Side-chain replacements in a minibinder against aminomethyltransferase

The binder covers a surface of aminomethyltransferase where nonpolar side chains from strands, a helix and neighbouring loops form a patch with a polar, partly acidic rim.

Target sequence: MPILYEGVNAEHEIVRTGVGVFDVSHMGEFLLSGPNALALIQKVTSNDAATLTVGRAQYSCLPNAEGGIVDDLLVYKMKEDEYLLVVNASNIEKDWNWISSHNDLGVVMQNLSDDYSLLAIQGPKAVEAMQSLSSLDLAQIAYYHFEVGDFAGINEVIISATGYTGSGGFEIYCKMPM

Starting binder, 75 residues: QTLLDVKRKIVFAIFDLLIKLLKLGGDGTVEQARDVLNNYLRQVKRHGLDPNHPGIRARVKVGEDFIAELKRRAQ

Predicted structure:
Amino acid sequence: MPILYEGVNAEHEIVRTGVGVFDVSHMGEFLLSGPNALALIQKVTSNDAATLTVGRAQYSCLPNAEGGIVDDLLVYKMKEDEYLLVVNASNIEKDWNWISSHNDLGVVMQNLSDDYSLLAIQGPKAVEAMQSLSSLDLAQIAYYHFEVGDFAGINEVIISATGYTGSGGFEIYCKMPM
Amino acid sequence: QTLLDVKRKIVFAIFDLLIKLLKLGGDGTVEQARDVLNNYLRQVKRHGLDPNHPGIRARVKVGEDFIAELKRRAQ
């Protein structure tokens, strides 16, 4: 099941026929780094993260020992040994503690949830509305892929072709300005 | 009408998010806040947004007030 945008539940018609813009900055972001990062992700998630290449994302789940689900999440492969996990806002502490409790592999873990802002721009006209704000060719970003580039005068923005609406669109991750 | 409205909403959202990040960090500087406001004004002009729109004017005031607050803390 895709990650749902908590607090993003109005304007279904505009998302269906145009473009909706939603602040979803309350989501969690965890950066896992090091030569064993993939091994940890494979240990704690249900999908096969080894199929990821740099610039791709996948939907996955954190199963528990009782046959249930701790959470669902997105897994982004940022670099060869670096993954960004995007988790539901209500579960940030729970997911962090769960993943941390399984890390006997020396993986460097950083909770970047307070360092990122996240904007969802969803709907069939998203590329049309956004293209002038970026030098990246947004139409070339395939479903469940991402690029890093400029957006609205901000550098090093993650622009991901992800979202729950089925109408197309993007999720935009911005860090604290430096 | 609709494309310009969406661009305005995006420019607003980016400004609001960056200001929030600077306030959350507690270590935001005058220079960072000024850069955020200046980028915002540049996007308003570059994309033909109406500088007299109430939401644009309100955000200019938010940026200016935040810069003033940071200057007071630095003294």

The binder's first helix lies across target Val21, Leu119, Ile121, Leu133 and Phe151, while its second helix meets target Ser132, Leu133, Ala152 and Gly153. All structures and outcomes here are predicted, and none is measured. Each design is made from, and compared with, the best binder so far, called the parent sequence. Replacements are always in the binder.

Design 1. K7M replaces a lysine that hydrogen-bonds to target Ser132, and Q43W a second-helix glutamine resting on target Ala152. In silico, the design greatly underperforms the parent sequence. No reliable binding pose emerges. Methionine cannot donate the lysine's hydrogen bond, but that possible cost cannot be separated from the tryptophan's bulk.

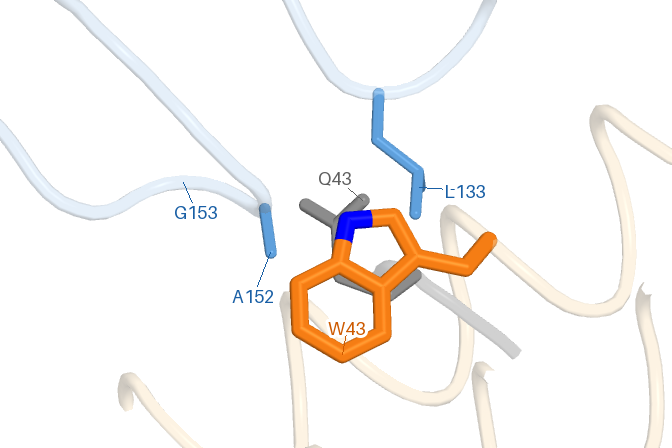
Q43W beside target Leu133, Ala152 and Gly153, with the old side chain gray, the new one orange and target residues blue. Only one of the repeated predictions is pictured each time, with dashes for its possible hydrogen bonds; only those that persist from model to model count as bonds in the text.

Design 2. V6F, L18I and L24E alter the first helix, where Val6 contacts target Val19 and Ala129, Leu18 target Ile154 and Pro177, and Leu24 target Asp114. The combination underperforms by a wide margin in silico, and its placement is uncertain. Phenylalanine may crowd a site that fits valine, and glutamate may repel the aspartate.

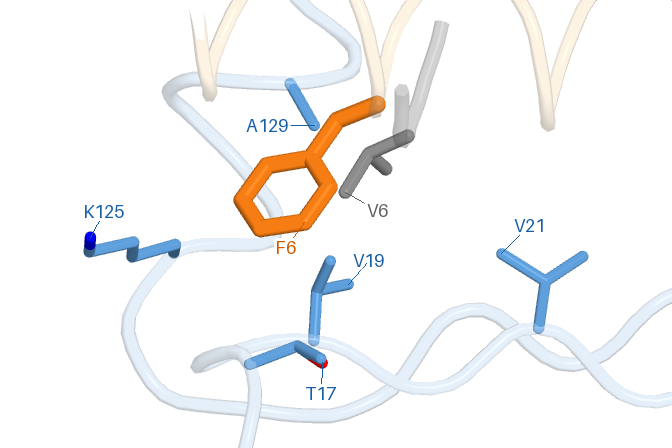
V6F near target Val19, Val21 and Ala129.

Design 3. L3D, A13I and L21Y change residues that lie, respectively, against target Glu128 and Ala129, target Leu119, and target Tyr116, Ser117 and Met176. This design underperforms severely in silico. Without a dependable model of the complex, repulsion between binder Asp3 and target Glu128 is only a suggestion, as is crowding by the larger side chains.

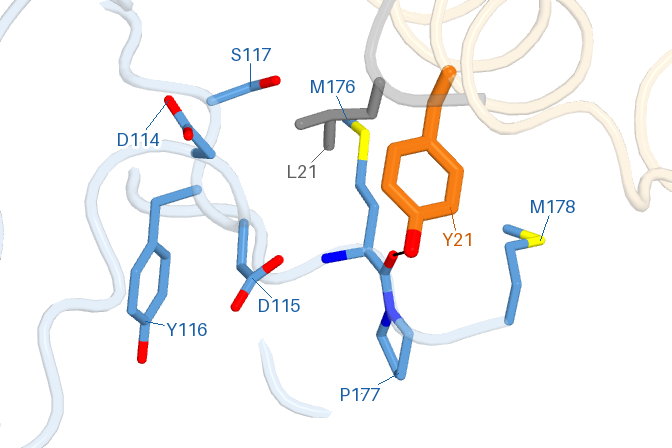
L21Y with target Tyr116, Ser117 and Met176.

Design 4. I10F enlarges an isoleucine nestled among target Val21, Ile121, Leu133 and Phe151. L22A shortens a leucine with no persistent partner, and L24H replaces the one against target Asp114. The result is heavy underperformance in silico, with no settled pose. The nonpolar pocket may be too tight for a ring, although the other replacements could contribute.

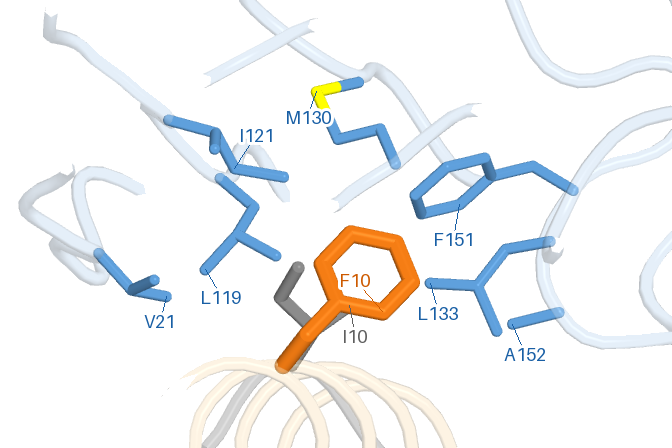
I10F, laid onto the parent's pose, among target Val21, Ile121, Leu133 and Phe151.

Design 5. I10T changes the same pocket isoleucine, while D27E lengthens a loop residue that has no lasting target contact. The pair greatly underperforms in silico and cannot be placed reliably. Threonine is the likelier cause, since it would fill less space and bring a hydroxyl into nonpolar surroundings, but it is not tested alone.

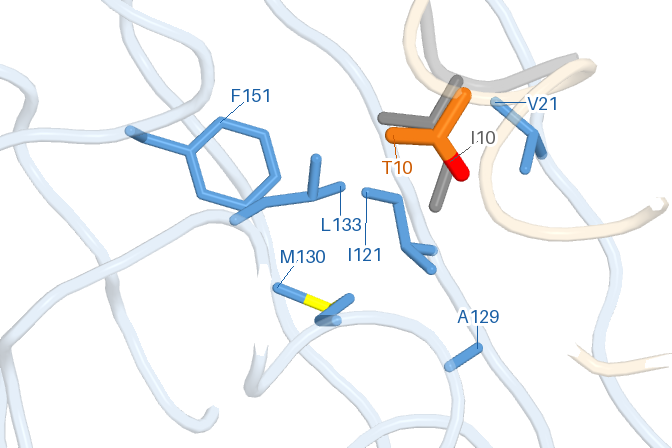
I10T among target Val21, Ile121, Leu133 and Phe151.

Design 6. A13M extends the alanine on target Leu119, K20N replaces the lysine salt-bridged to target Asp23, and L22W changes a leucine without a regular partner. In silico the design underperforms by far, and its contacts are unresolved. Asparagine lacks the charge for a salt bridge, and position 13 may have little room, consistent with design 3.

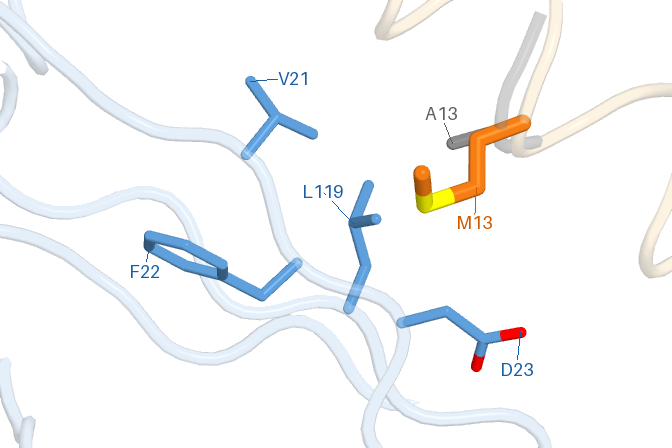
A13M near target Val21, Asp23 and Leu119.

Design 7. V6A trims the valine on target Val19 and Ala129, and L18V the leucine on target Ile154 and Pro177. N39S shortens an asparagine that hydrogen-bonds to the target Ala152 backbone and touches Gly153. Together they underperform sharply in silico. No trustworthy pose results, perhaps because the shorter side chains fail to reach their partners.

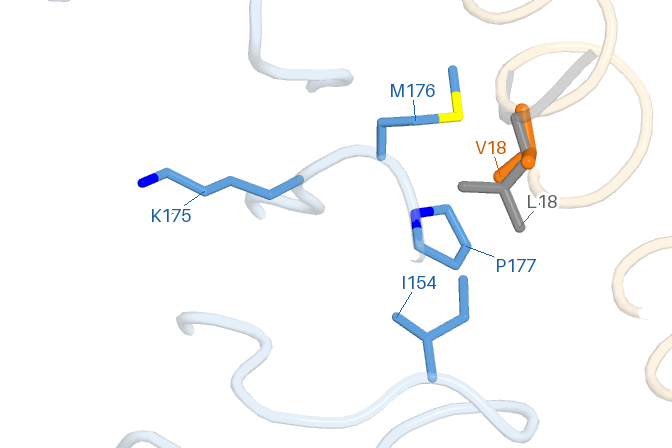
L18V beside target Ile154, Met176 and Pro177.

Design 8. L22Q makes polar a position with no stable target contact, and L24F exchanges the leucine on target Asp114 for an aromatic residue. Underperformance in silico is large, and the binding geometry is undetermined. The parent's sparse contacts here do not explain so great an effect.

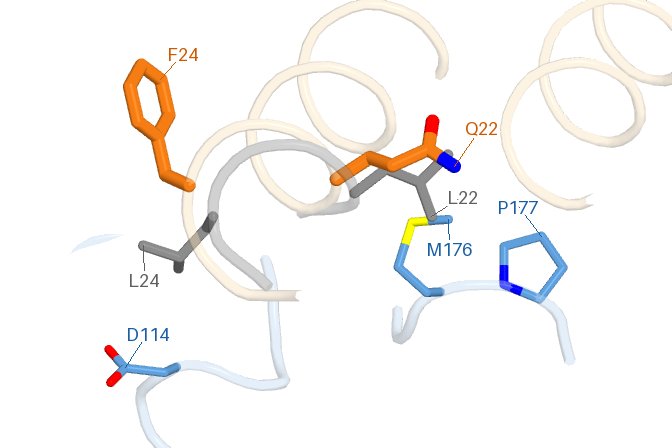
L22Q and L24F with target Asp114, Met176 and Pro177.

Design 9. Q32Y, N39W and H47Q all fall in the second helix. Gln32 grazes target Pro177 and Met178, Asn39 bonds to the target Ala152 backbone, and His47 leans on target Ser132 and Leu133. The design greatly underperforms in silico and finds no clear position on the target. Losing the asparagine's compact amide is one possible reason.

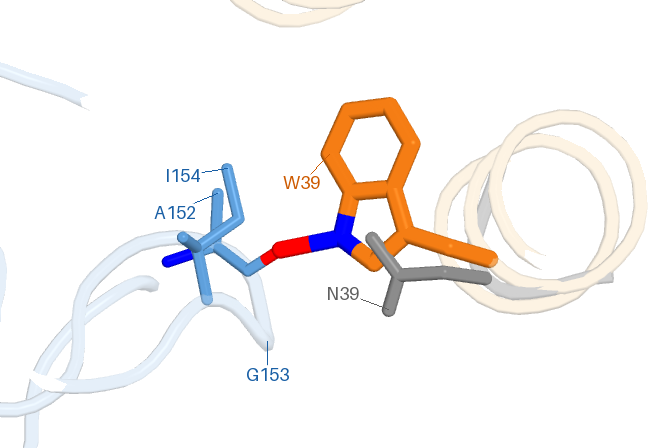
N39W beside target Ala152, Gly153 and Ile154.

Design 10. K7R replaces the lysine bonded to target Ser132, and E64R reverses a third-helix charge that makes no sustained target contact. This design outperforms the parent sequence in silico. Arg7 keeps the serine bond and adds hydrogen bonds to the backbone of target Glu128 and Ala129, while binder Ile14 gains contact with target Leu119. Arginine's branched head can donate to several acceptors, which plausibly helps. Arg64 still has no regular partner, though a charge effect is possible. Both replacements are carried forward.

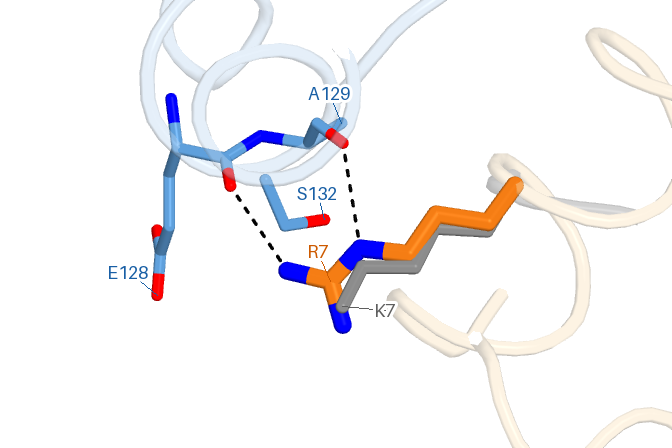
K7R with target Glu128, Ala129 and Ser132.

Design 11. L18A, L21R and Q43W act on the new parent, in which Leu18 touches target Ile154 and Met176, Leu21 target Asp115 and Met176, and Gln43 target Ala152. In silico, the combination underperforms. Arg21 and Trp43 hydrogen-bond to the backbone of target Asp114 and Ala152, respectively, but Ala18 only brushes target Met176. Binder Arg7, Ile10 and Leu22 also lose interactions with target Ser132, Val21 and Met176, in that order. These losses may outweigh the new bonds.

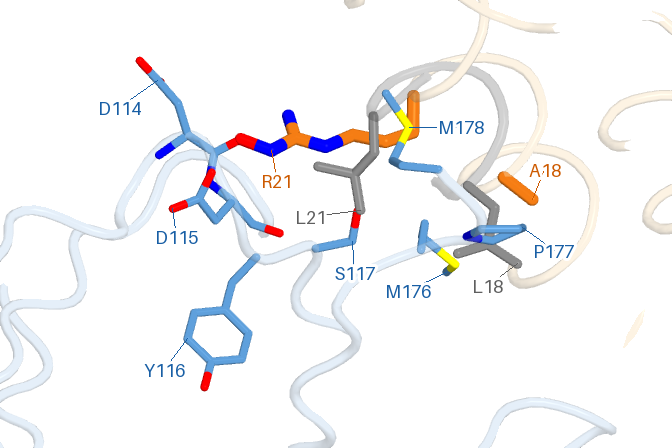
L21R and L18A near target Asp114, Asp115 and Met176.

Design 12. V6Y and Q43Y put tyrosines in place of the valine on target Val19 and Ala129 and the glutamine on target Ala152. The design underperforms heavily in silico, leaving no credible pose. As in design 2, a ring may be too large for position 6, though neither design isolates it.

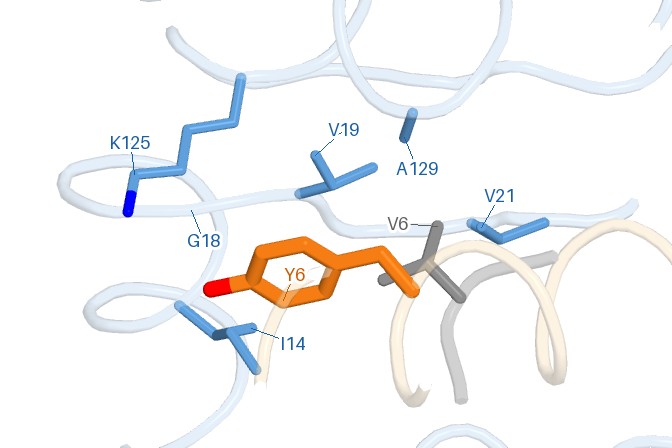
V6Y near target Val19, Lys125 and Ala129.

Design 13. L21R replaces the leucine on target Asp115 and Met176, and N39H the asparagine at target Ala152 and Gly153. In silico, the pair underperforms by a large margin. Arg21 bonds to the backbone of target Asp114 and Tyr116, and His39 keeps the Ala152 bond while reaching target Ile154. Binder Leu18 trades Ile154 for target Pro177, and binder Leu24 leaves Asp114. Histidine may displace Leu18, but the contacts hardly explain the size of the drop.

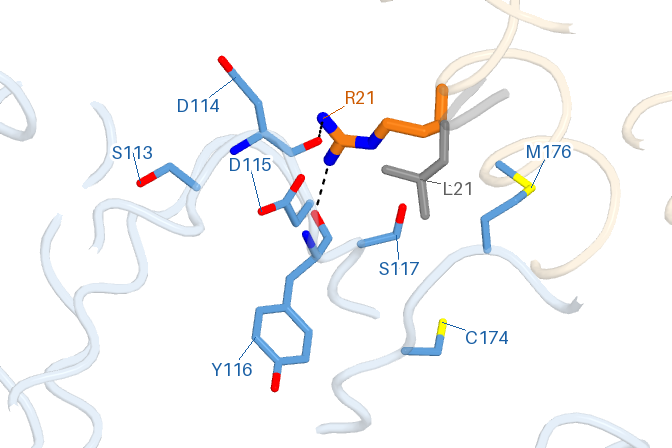
L21R with target Asp114, Tyr116 and Met176.

Design 14. K9Q changes a lysine that skims target Val21, K20R the lysine paired with target Asp23, and L21R the leucine on target Asp115 and Met176. The resulting binder outperforms the parent sequence in silico. Arg20 retains the salt bridge and adds a hydrogen bond to target Ser25. Arg21 bonds to the backbone of target Asp114 and Tyr116 while still touching Met176. Gln9 stays marginal, and binder Leu24 and Val36 lose contact with target Asp114 and Met176, respectively. Added bonding along the rim probably helps, but L21R also appears in designs 11 and 13, so its value seems to depend on the accompanying changes. All three replacements are kept.

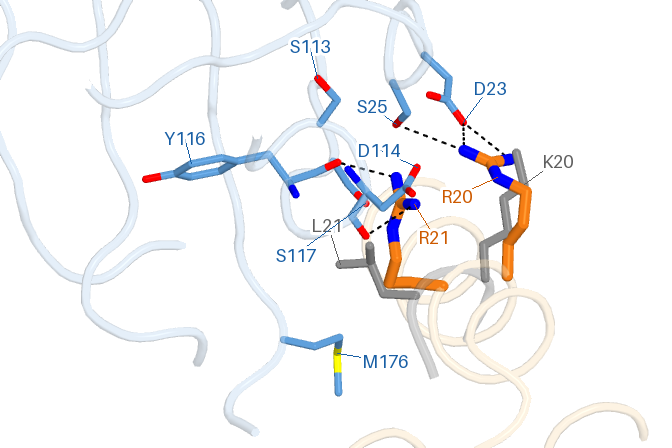
L21R and K20R with target Asp23, Ser25, Asp114 and Tyr116.

Design 15. Q1H replaces a glutamine bonded to the target Val19 backbone, and L3M the leucine on target Glu128 and Ala129. H47F replaces a histidine that touches target Leu133 and now hydrogen-bonds to Ser132. The design greatly underperforms in silico. His1 bonds to target Glu13 instead, Met3 additionally reaches target Lys125, and binder Arg21 and Arg46 gain hydrogen bonds. However, neither Phe47 nor Arg7 bonds to target Ser132, and binder Val6 leaves target Ala129. The lost interactions may matter more than those gained.

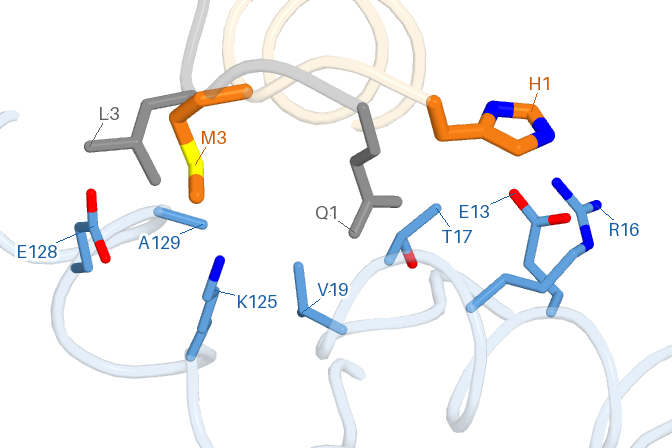
L3M and Q1H near target Glu13, Val19, Lys125 and Glu128.

Design 16. L17E and L18R introduce charges where leucines meet target Ser117 and target Ile154 and Met176, respectively. N39M replaces the amide bonded to target Ala152. In silico this design underperforms severely. The binder shifts, bringing Glu17 to target Glu128 and Ala129, Arg18 to target Thr17, and Met39 to target Glu13. Binder Gln1, Ile14 and Arg20 lose their interactions with target Val19, Leu119 and Asp23. The cost of burying charges may disfavor the original pose.

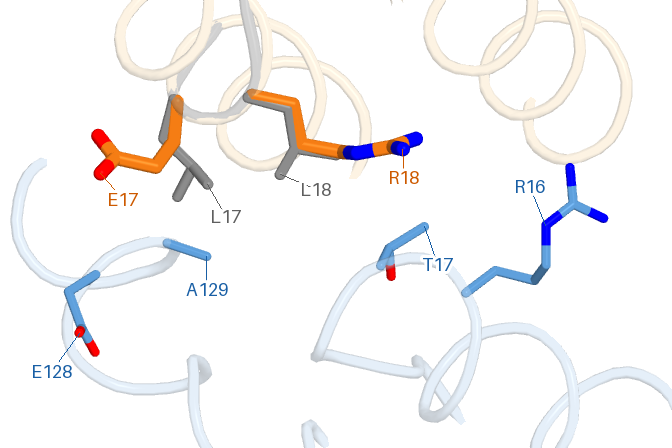
L17E and L18R near target Thr17, Glu128 and Ala129, with the old binder laid onto the new pose.

Design 14 is the best overall. It carries K7R, K9Q, K20R, L21R and E64R, far outperforms the starting binder in silico, and has a confidently predicted interface.

Final sequence: QTLLDVRRQIVFAIFDLLIRRLKLGGDGTVEQARDVLNNYLRQVKRHGLDPNHPGIRARVKVGRDFIAELKRRAQ

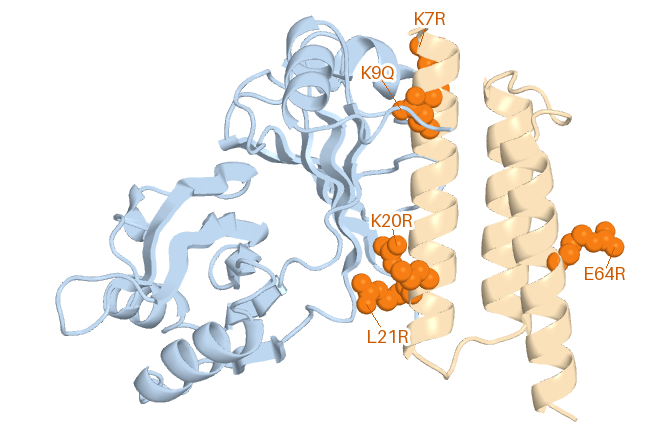
The whole final complex, with the target pale blue, the binder pale orange and side chains that differ from the start as orange spheres.

Against this target, the predictions favor a first helix with a closely fitted aliphatic face. Ile10 fills the pocket of target Val21, Ile121, Leu133 and Phe151, Ala13 and Ile14 cover target Leu119, and Leu18 meets target Ile154 and Met176, with binder Leu3, Val6 and Leu17 extending the face. Around it they favor hydrogen-bond donors: Arg7 toward target Glu128, Ala129 and Ser132, Arg20 toward target Asp23 and Ser25, and Arg21 toward the backbone of target Asp114 and Tyr116. On the second helix, Asn39 and His47 supply bonds to target Ala152 and Ser132.

The predictions disfavor designs with rings at binder positions 6, 10 or 43, larger residues at 13, shortened side chains at 10 or 18, charges at 17 and 18, or a replacement for Asn39. Because every design changes several residues at once, these preferences for individual positions remain inferences.